Antibody replacements at a helix and loop site on a DUF3795 protein

A glutamate near the end of a helix stands out at this site, because both antibody chains reached for it with an arginine. The target was a bacterial DUF3795 domain-containing protein, and the binder was an Fv with a heavy chain (HC) and a light chain (LC), each numbered sequentially. All structures and outcomes here are model predictions, and none has been checked by experiment.

Target: MTDKMVAFCGICCTDCPAYIATQKDDEVEKRKVAEQWSKFSPEKPPLKPEEVECDGCFSISGRLFNYCKECQIRKCGLEKGVKNCAYCDEYLCDKLEKFFTQFPDVKKNLEEIRRSL

Starting Fv: VH: QVQLVQSGAEVKKPGASVKVSCKASGYTFDYLNISWVRQAPGQGIEWMGWILDNYDEINYAQKVQGRVTMTTDRSTSTAYMDLRSLRSDDTAVYYCARVGIISISGGKPHVTIRVWGQGTTVTVSS VL: DVVMTQSPLSLPVTLGQPASISCRSSQSLVDSEGEIILNWFQQRPGQSPRRLIYKVSERSSGVPDRFSGSGSGTDFTLKISRVEAEDVGFYYCMQNFQEPLTFGGGTKVEIK

This is the structural model for those sequences.
Amino acid sequence: MTDKMVAFCGICCTDCPAYIATQKDDEVEKRKVAEQWSKFSPEKPPLKPEEVECDGCFSISGRLFNYCKECQIRKCGLEKGVKNCAYCDEYLCDKLEKFFTQFPDVKKNLEEIRRSL
Amino acid sequence: QVQLVQSGAEVKKPGASVKVSCKASGYTFDYLNISWVRQAPGQGIEWMGWILDNYDEINYAQKVQGRVTMTTDRSTSTAYMDLRSLRSDDTAVYYCARVGIISISGGKPHVTIRVWGQGTTVTVSS
Amino acid sequence: DVVMTQSPLSLPVTLGQPASISCRSSQSLVDSEGEIILNWFQQRPGQSPRRLIYKVSERSSGVPDRFSGSGSGTDFTLKISRVEAEDVGFYYCMQNFQEPLTFGGGTKVEIK
């Protein structure tokens, strides 16, 4: 099976529909993702298929969904040079605690990694 | 925390090569994102290049392009800088340093130098 | 190349008093996203440099809050609110807006 890509924050990029559609170069799936994700911000113009392209949280190539480009956890992880936040000496910082309030299942991914360290 | 320990001092003749090692130790180092800089006696700090191990990207300063090779060995957590065709003006203290990425503008990473090794004195004299 | 000019080159200070170091770049260091890519390093006598400040004003972990950075565009300042004996050494600014990465010439801080 393909290797799992666990983002800085614990989200699994290899399970992300935008990542998957981008890696397969699948325009139909990109369009579906764009339509589904546009519903979360109905006051904004609908997303185009190319706007949901994403090479994953660790990419520095420029194909990133805009949320990932602006993500403070990603920016922090890149600056610190850690593999993901499970490997950070400041684990459970304020940024992570706020994020985990919204996405408690993602916390479990990082906690599992920390237990194996 | 993360520490960088460099190889010992070297004395070389012009035309020779030197290979400086930089071993990382500590809790969180699966990759070696390393910049190399040097400081000649009584001079400022000059950047030589960086290697972003987890992105397979290398960038050498133009002044040393063609004479330098930067590599890593993840199994030993060691980075190497090989400088060839040495000249007397290559005499300097050479530092490795752990880098982070602080911005990606125009599709190009911009790094910051975080943690420095202790330095390796390289003396080039005839 | 981006030229980084520091002043003063030598800064004798009295213990407990403030110190201020200036760094000027030959061009704007503001990237396309509005970030300013300017760093400050301290090199104590006989030691390797350590990073104090990145992105103009962000203190590195473990750096005392008496160190602060400010500035915009081409003019940047490192301040030490109350100089301590351990602050003796050289201070360098560095830009990574444009390659090659370039450092200022350094400012020697010493106790008078």
């Amino acid at each position: 099976m393909t290797d799992k890509m666990v983002a800085f924050c614990g989200i699994c990029c290899t399970d992300c529909p935008a990542y998957i559609a981008t890696q397969k170069d699948d325009e139909v799936e990109k369009r579906k993702v764009a339509e589904q994700w546009s519903k979360f911000s109905p006051e904004k113009p609908p997303l185009k298929p190319e706007e949901v392209e994403c090479d994953g949280c660790f990419s520095i190539s420029g194909r990133l969904f805009n949320y990932c480009k602006e993500c403070q956890i990603r920016k922090c992880g890149l600056e610190k040079g850690v593999k993901n936040c499970a490997y950070c000496d400041e684990y459970l910082c304020d940024k992570l605690e706020k994020f985990f309030t919204q996405f408690p299942d993602v916390k479990k991914n990082l906690e599992e990694i920390r237990r194996s360290l | 925390q993360v520490q960088l320990v460099q190889s010992g001092a070297e004395v070389k003749k012009p035309g020779a090569s030197v290979k400086v090692s930089c071993k990382a130790s500590g809790y969180t180092f699966d990759y070696l994102n390393i910049s190399w800089v040097r400081q000649a006696p009584g001079q400022g700090i000059e950047w030589m290049g960086w290697i972003l191990d987890n992105y397979d990207e290398i960038n050498y300063a133009q002044k040393v392009q063609g004479r330098v090779t930067m590599t890593t060995d993840r199994s030993t957590s060691t980075a190497y800088m090989d400088l060839r065709s040495l000249r007397s003006d290559d005499t300097a203290v050479y530092y490795c340093a752990r880098v982070g990425i602080i911005s990606i503008s125009g599709g190009k990473p911009h790094v910051t130098i975080r943690v420095w090794g202790q330095g390796t004195t390289v003396t080039v004299s005839s | 190349d981006v030229v980084m000019t520091q002043s003063p080159l030598s800064l004798p200070v009295t213990l407990g008093q403030p110190a201020s170091i200036s760094c000027r770049s030959s061009q704007s260091l503001v990237d396309s996203e509005g970030e300013i890519i300017l760093n400050w390093f301290q090199q104590r006598p006989g030691q390797s440099p350590r990073r104090l400040i990145y992105k103009v004003s962000e203190r590195s972990s473990g750096v005392p809050d008496r160190f602060s950075g400010s500035g915009s565009g081409t003019d940047f300042t490192l301040k030490i609110s109350r100089v301590e004996a351990e602050d003796v050494g050289f201070y360098y600014c560095m830009q990574n807006f444009q390659e090659p990465l370039t450092f200022g010439g350094g400012t020697k801080v010493e106790i008078k």

That glutamate, target E79, formed salt bridges with HC R114 and LC R51, while LC Y54 lay against it. HC Y55, I104 and P109 gathered around target I60, and HC D30 and Y31 met target K83. Each variant was compared with the baseline, the best design up to that point.

1. HC F29Y + LC L38V was predicted to be deleterious. Neither original residue had a steady hold on the target, and the variant could not be docked reliably, so the contacts offered no explanation.

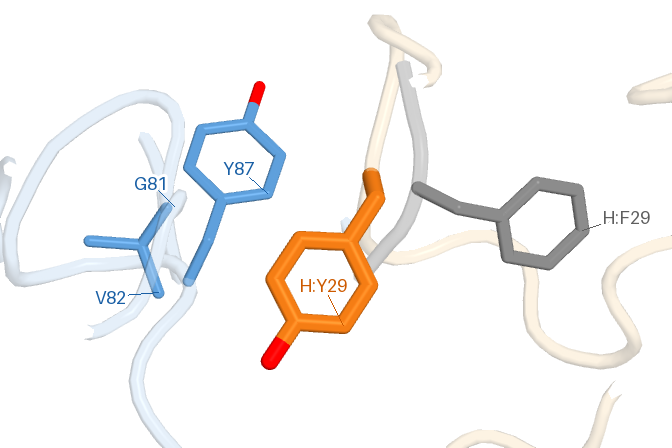
HC F29Y near target G81, V82 and Y87, with the old side chain gray, the new one orange and target residues blue. Each close-up shows one of several predicted models, with close polar atoms joined by dashes; the text follows the consensus of the predictions, so the two can differ.

2. With HC Y27F + D30E, computed binding went down. HC Y27 had rested on target Y87, and HC D30 had paired with target K83. The new placement was uncertain. Glutamate keeps the charge but reaches farther, which may have suited that lysine less well, though the missing tyrosine hydroxyl could also have mattered.

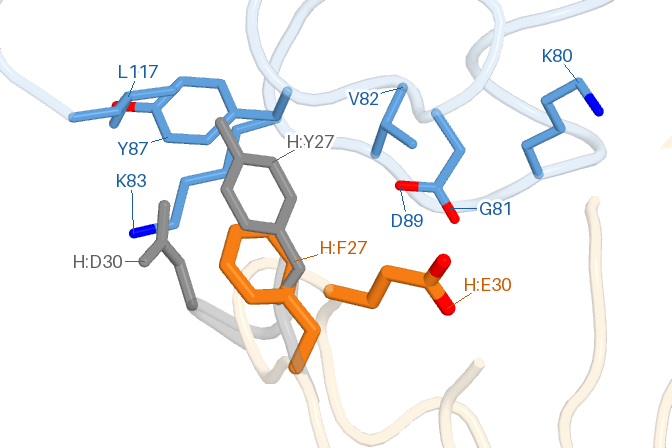
HC Y27F + D30E with target residues including K83, Y87 and D89.

3. HC Y31I + I102V was expected to enhance affinity. In CDR-H1, I31 kept the tyrosine's contact with target K83 and added V82, a plausible partner for a branched hydrocarbon. In CDR-H3, the smaller V102 still lay against target E79. HC Y27 lost its packing on target Y87, but the pair became the baseline.

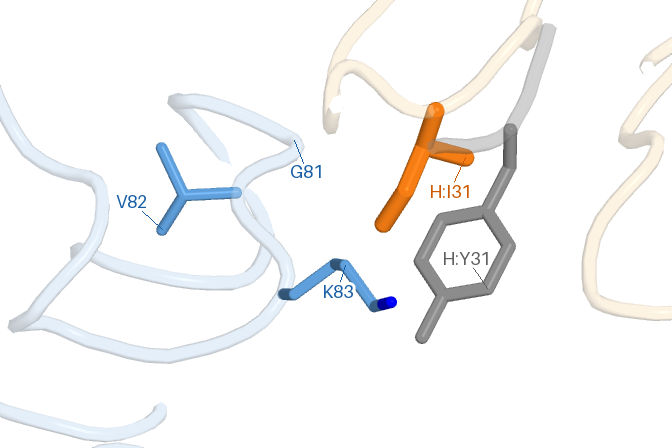
HC Y31I beside target G81, V82 and K83.

4. HC F29Y + I31F + G107N was predicted to diminish binding. Y29 gained contacts with target G81, V82, K83 and Y87, whereas F31 only grazed the loop that I31 had leaned on. HC N107 brushed target S61 but not I60. The weaker packing at position 31, or the loss of a flexible glycine in CDR-H3, may have outweighed the new contacts.

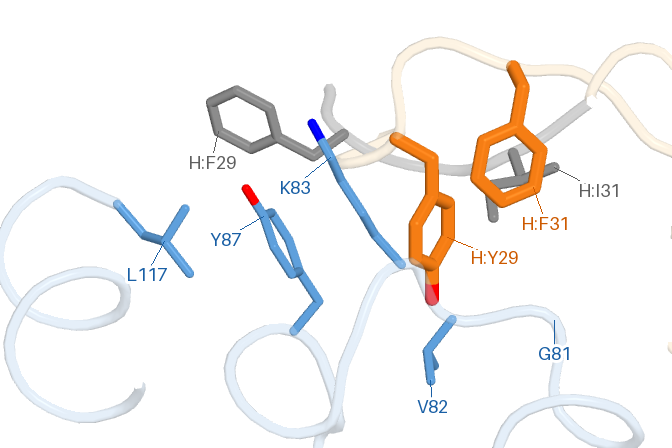
HC F29Y + I31F with target G81, V82, K83 and Y87.

5. HC L52I + I104T was predicted to be very harmful. L52 had made no lasting target contact, but I104 had packed against target I60. No dependable complex emerged. A smaller, more polar threonine would probably cover that isoleucine poorly, although a change in CDR-H2 shape from L52I could not be excluded.

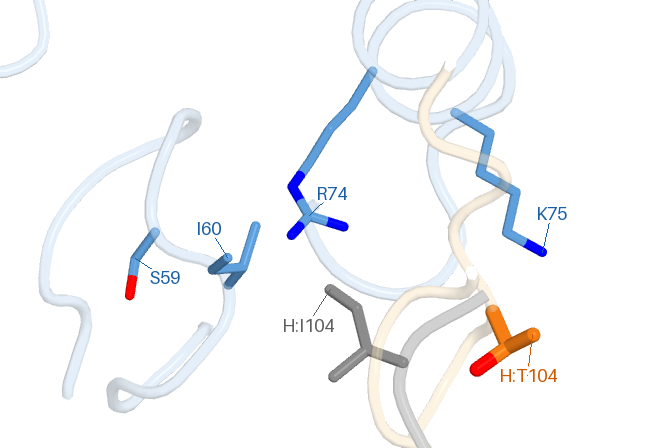
HC I104T, laid onto the baseline pose, near target I60, R74 and K75.

6. Computed binding fell sharply with HC F29Y + Y55N. Position 29 had no steady contact in the baseline, while Y55, in CDR-H2, both hydrogen bonded to the backbone of target F58 and packed on I60. The variant had no well-defined binding mode. Asparagine can hydrogen bond, but it likely lacked the reach and ring surface to do both jobs.

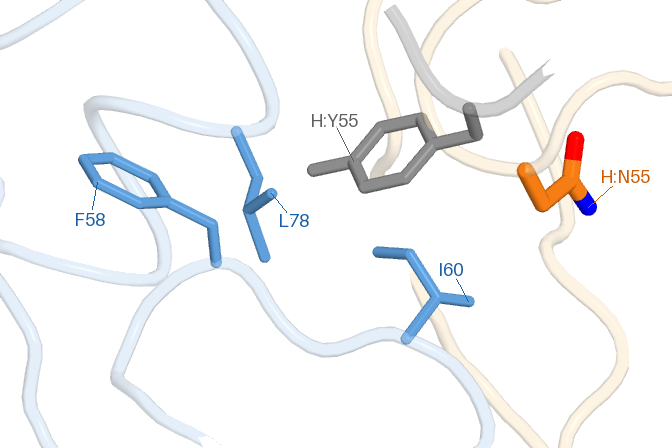
HC Y55N with target F58, I60 and L78.

7. HC I31Q + Y55M was expected to reduce affinity greatly. Glutamine put a polar group where HC I31 had met target V82 and K83. Methionine kept position 55 hydrophobic but had no side-chain donor for the target F58 backbone. The docking was unreliable, so either explanation remained an inference.

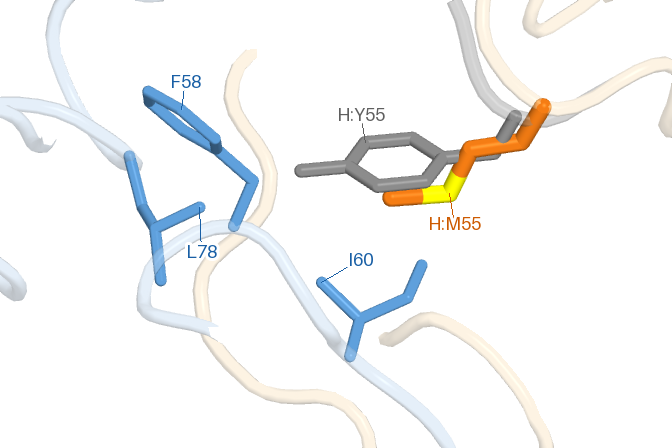
HC Y55M, laid onto the baseline pose, beside target F58, I60 and L78.

8. HC Y55S + I104F + T112S was predicted to be strongly deleterious. Two residues covering target I60 changed at once, one shrinking and one becoming a bulky ring, while HC T112 had only skimmed target E79. No credible pose was found. Serine's hydroxyl sits much closer to the main chain than tyrosine's and probably could not stand in for it.

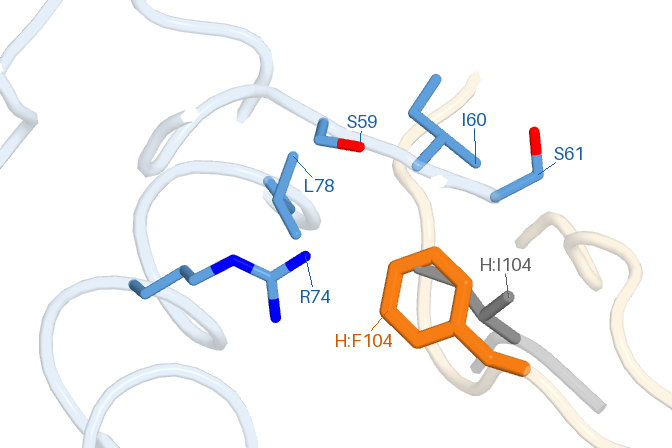
HC I104F with target residues including I60, R74 and L78.

9. For HC I31L + Y55F, computed binding dropped steeply. Leucine reshaped the side chain facing target V82 and K83, and phenylalanine kept the ring at position 55 while removing its hydroxyl. That such conservative replacements left the pose unresolved suggested that the hydrogen bond to target F58 mattered, though I31L was not ruled out.

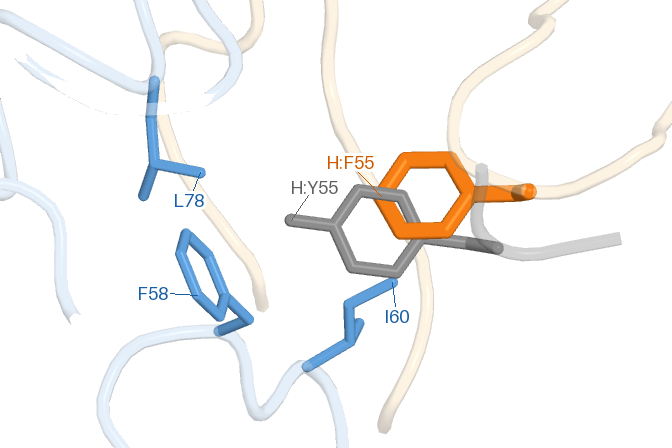
HC Y55F next to target F58, I60 and L78.

10. LC Y54F + F97L was predicted to be beneficial. Framework position 54 packed on target E79 with either ring, so that contact did not seem to need the hydroxyl. Position 97, in CDR-L3, had no steady target contact before or after. The contacts did not account for the gain, and both replacements entered the baseline.

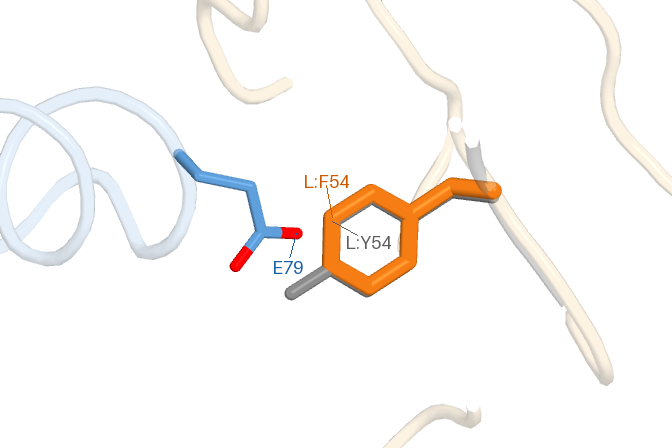
LC Y54F against target E79.

11. HC F29Y + I31F was predicted to be neutral. Y29 picked up packing on target Y87, and F31 lay on target K83 as I31 had. The baseline stayed unchanged. Variant 4 had fared worse with this pair, but it also carried HC G107N and had the earlier LC, so the glycine replacement was only a suspect.

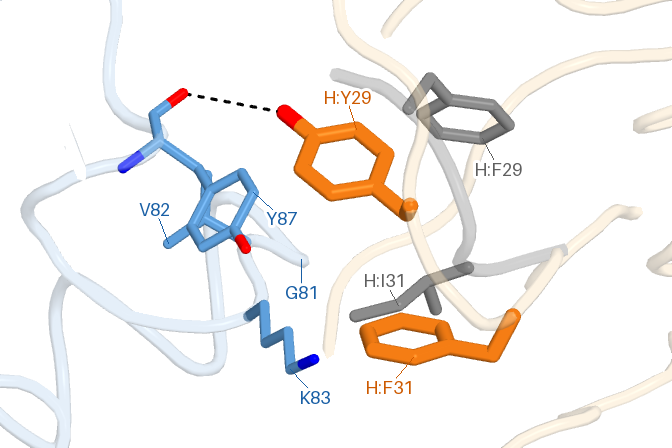
HC F29Y + I31F near target G81, V82, K83 and Y87.

12. HC F29Y + I31F + E57I was predicted to boost binding. Y29 just brushed target G81, and F31 kept the contact with K83. The only difference from variant 11 was E57I, which therefore earned the credit in this background. Both residues at that CDR-H2 position merely grazed target I60, so the benefit may have come from removing a charge beside a hydrophobic patch. All three replacements were carried forward.

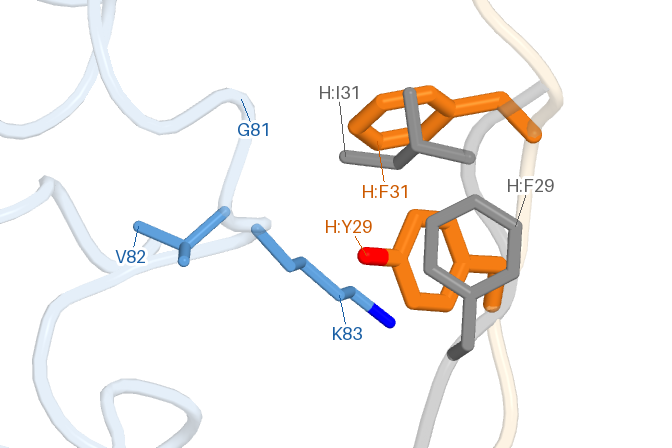
HC F29Y + I31F alongside target G81, V82 and K83.

13. HC D30V + V102Q + I104N was expected to reduce affinity. V30 traded the salt bridge with target K83 for packing on G81 and V82. N104 lost hold of target I60, and position 102 remained marginal at target E79. HC T28, Y29 and F31 gained backbone hydrogen bonds to target K83 or G81, and HC R114 moved away from the like-charged target K80. Those gains apparently did not repay the lost ion pair and hydrophobic contact.

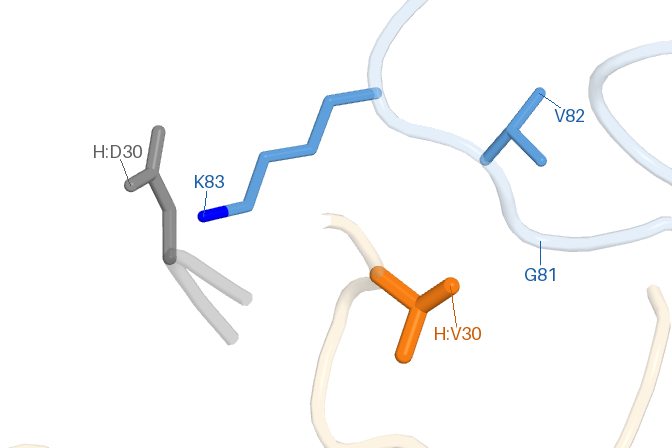
HC D30V, with the old binder laid onto the new pose, at target G81, V82 and K83.

14. HC Y27H + Y55I + T112W was predicted to diminish binding severely. HC Y27 had only light contact with target Y87 and D89, as had HC T112 with target E79. The variant's position could not be pinned down. Isoleucine could not supply the hydrogen bond to target F58, and tryptophan may have crowded the E79 region.

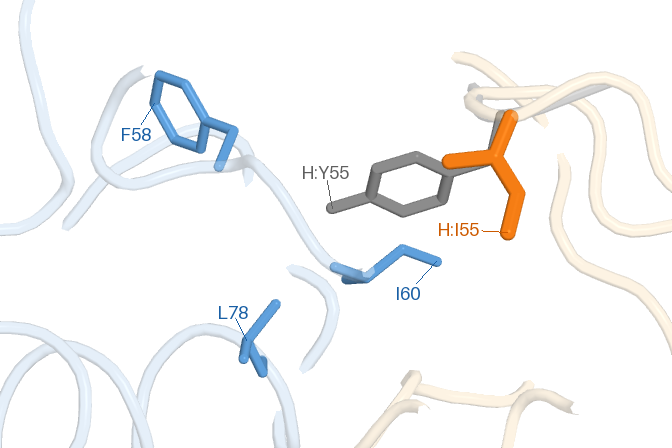
HC Y55I, laid onto the baseline pose, with target F58, I60 and L78.

15. Computed binding went down for HC Y29S + R98Y. S29 grazed target G81 much as Y29 had. Y98 packed on G81 and hydrogen bonded to its backbone, where R98 had hardly reached target K80. However, HC F31 lost its packing on target K83, and HC R114 lost its hydrogen bond to the target E79 backbone. The new contact seemed to come at the expense of more useful ones.

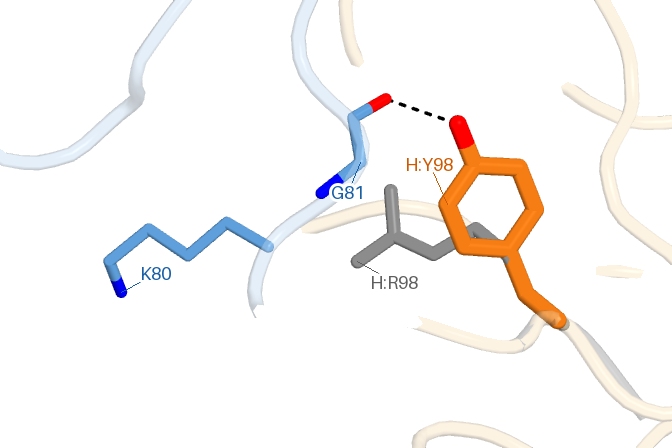
HC R98Y beside target K80 and G81.

16. HC D30V + Y55V + LC F54H was predicted to be highly deleterious. It removed the acid paired with target K83 and the tyrosine spanning target F58 and I60, and it put a more polar ring at target E79. No trustworthy pose resulted, and with all three regions altered, the loss could not be assigned to one.

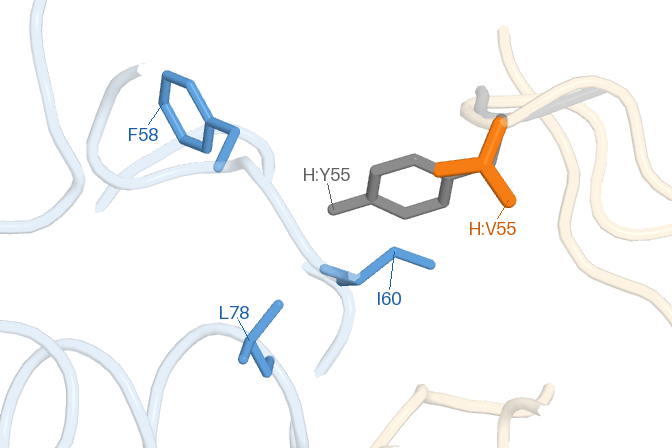
HC Y55V, laid onto the baseline pose, near target F58, I60 and L78.

17. HC Y27L + LC F54Y was predicted to be helpful. HC L27 gave up the faint contacts with target Y87 and D89, and the restored LC Y54 still packed on target E79. Meanwhile HC Y29 gained a hydrogen bond to the target G81 backbone and packing on K83, perhaps because CDR-H1 settled differently around the smaller leucine. Both replacements were kept, their separate effects unknown.

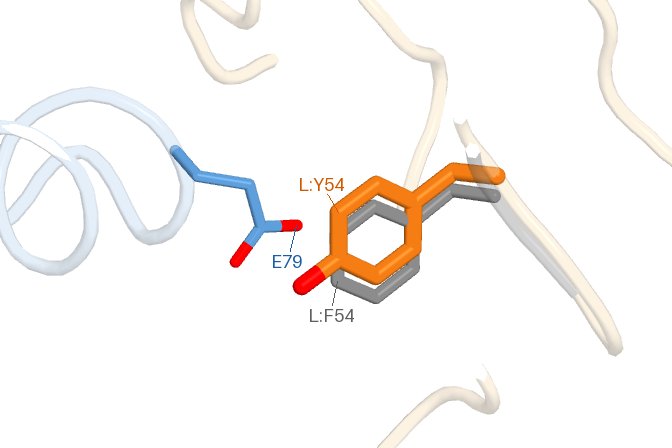
LC F54Y at target E79.

Variant 17 was the best design overall, with a confidently modelled interface and much better predicted binding than the start. Its net replacements were HC Y27L + F29Y + Y31F + E57I + I102V and LC F97L.

Final Fv: VH: QVQLVQSGAEVKKPGASVKVSCKASGLTYDFLNISWVRQAPGQGIEWMGWILDNYDIINYAQKVQGRVTMTTDRSTSTAYMDLRSLRSDDTAVYYCARVGIVSISGGKPHVTIRVWGQGTTVTVSS VL: DVVMTQSPLSLPVTLGQPASISCRSSQSLVDSEGEIILNWFQQRPGQSPRRLIYKVSERSSGVPDRFSGSGSGTDFTLKISRVEAEDVGFYYCMQNLQEPLTFGGGTKVEIK

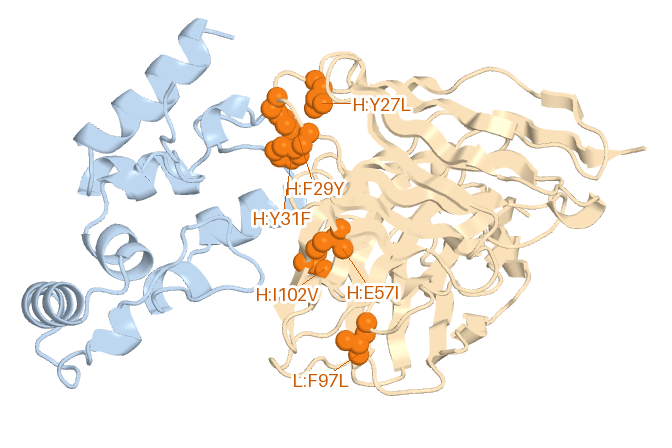
The final complex, with the target pale blue, the binder pale orange and side chains that differ from the start as orange spheres.

The predictions favored a hydrophobic surround for target I60, supplied by HC I101, I104 and P109, with isoleucine preferred over glutamate at nearby HC 57. Above all, they favored HC Y55, whose ring covered I60 while it hydrogen bonded to the target F58 backbone. Every variant that replaced it did far worse, although each carried other replacements too.

At target E79, the favored arrangement kept HC R114 and LC R51 as charge partners, a tyrosine or phenylalanine at LC 54, and backbone hydrogen bonds from HC I101 to target L78 and E79. At target K83, it kept the short acid HC D30 and a hydrophobic residue at HC 31, with HC Y29 reaching target G81, V82 and Y87 in the final model. LC S61 added a hydrogen bond to target E90.

The changes the predictions argued against were replacing HC Y55, putting polar or bulky residues at HC 104, altering HC D30, and gaining contacts near target G81 at the cost of those with E79 and K83.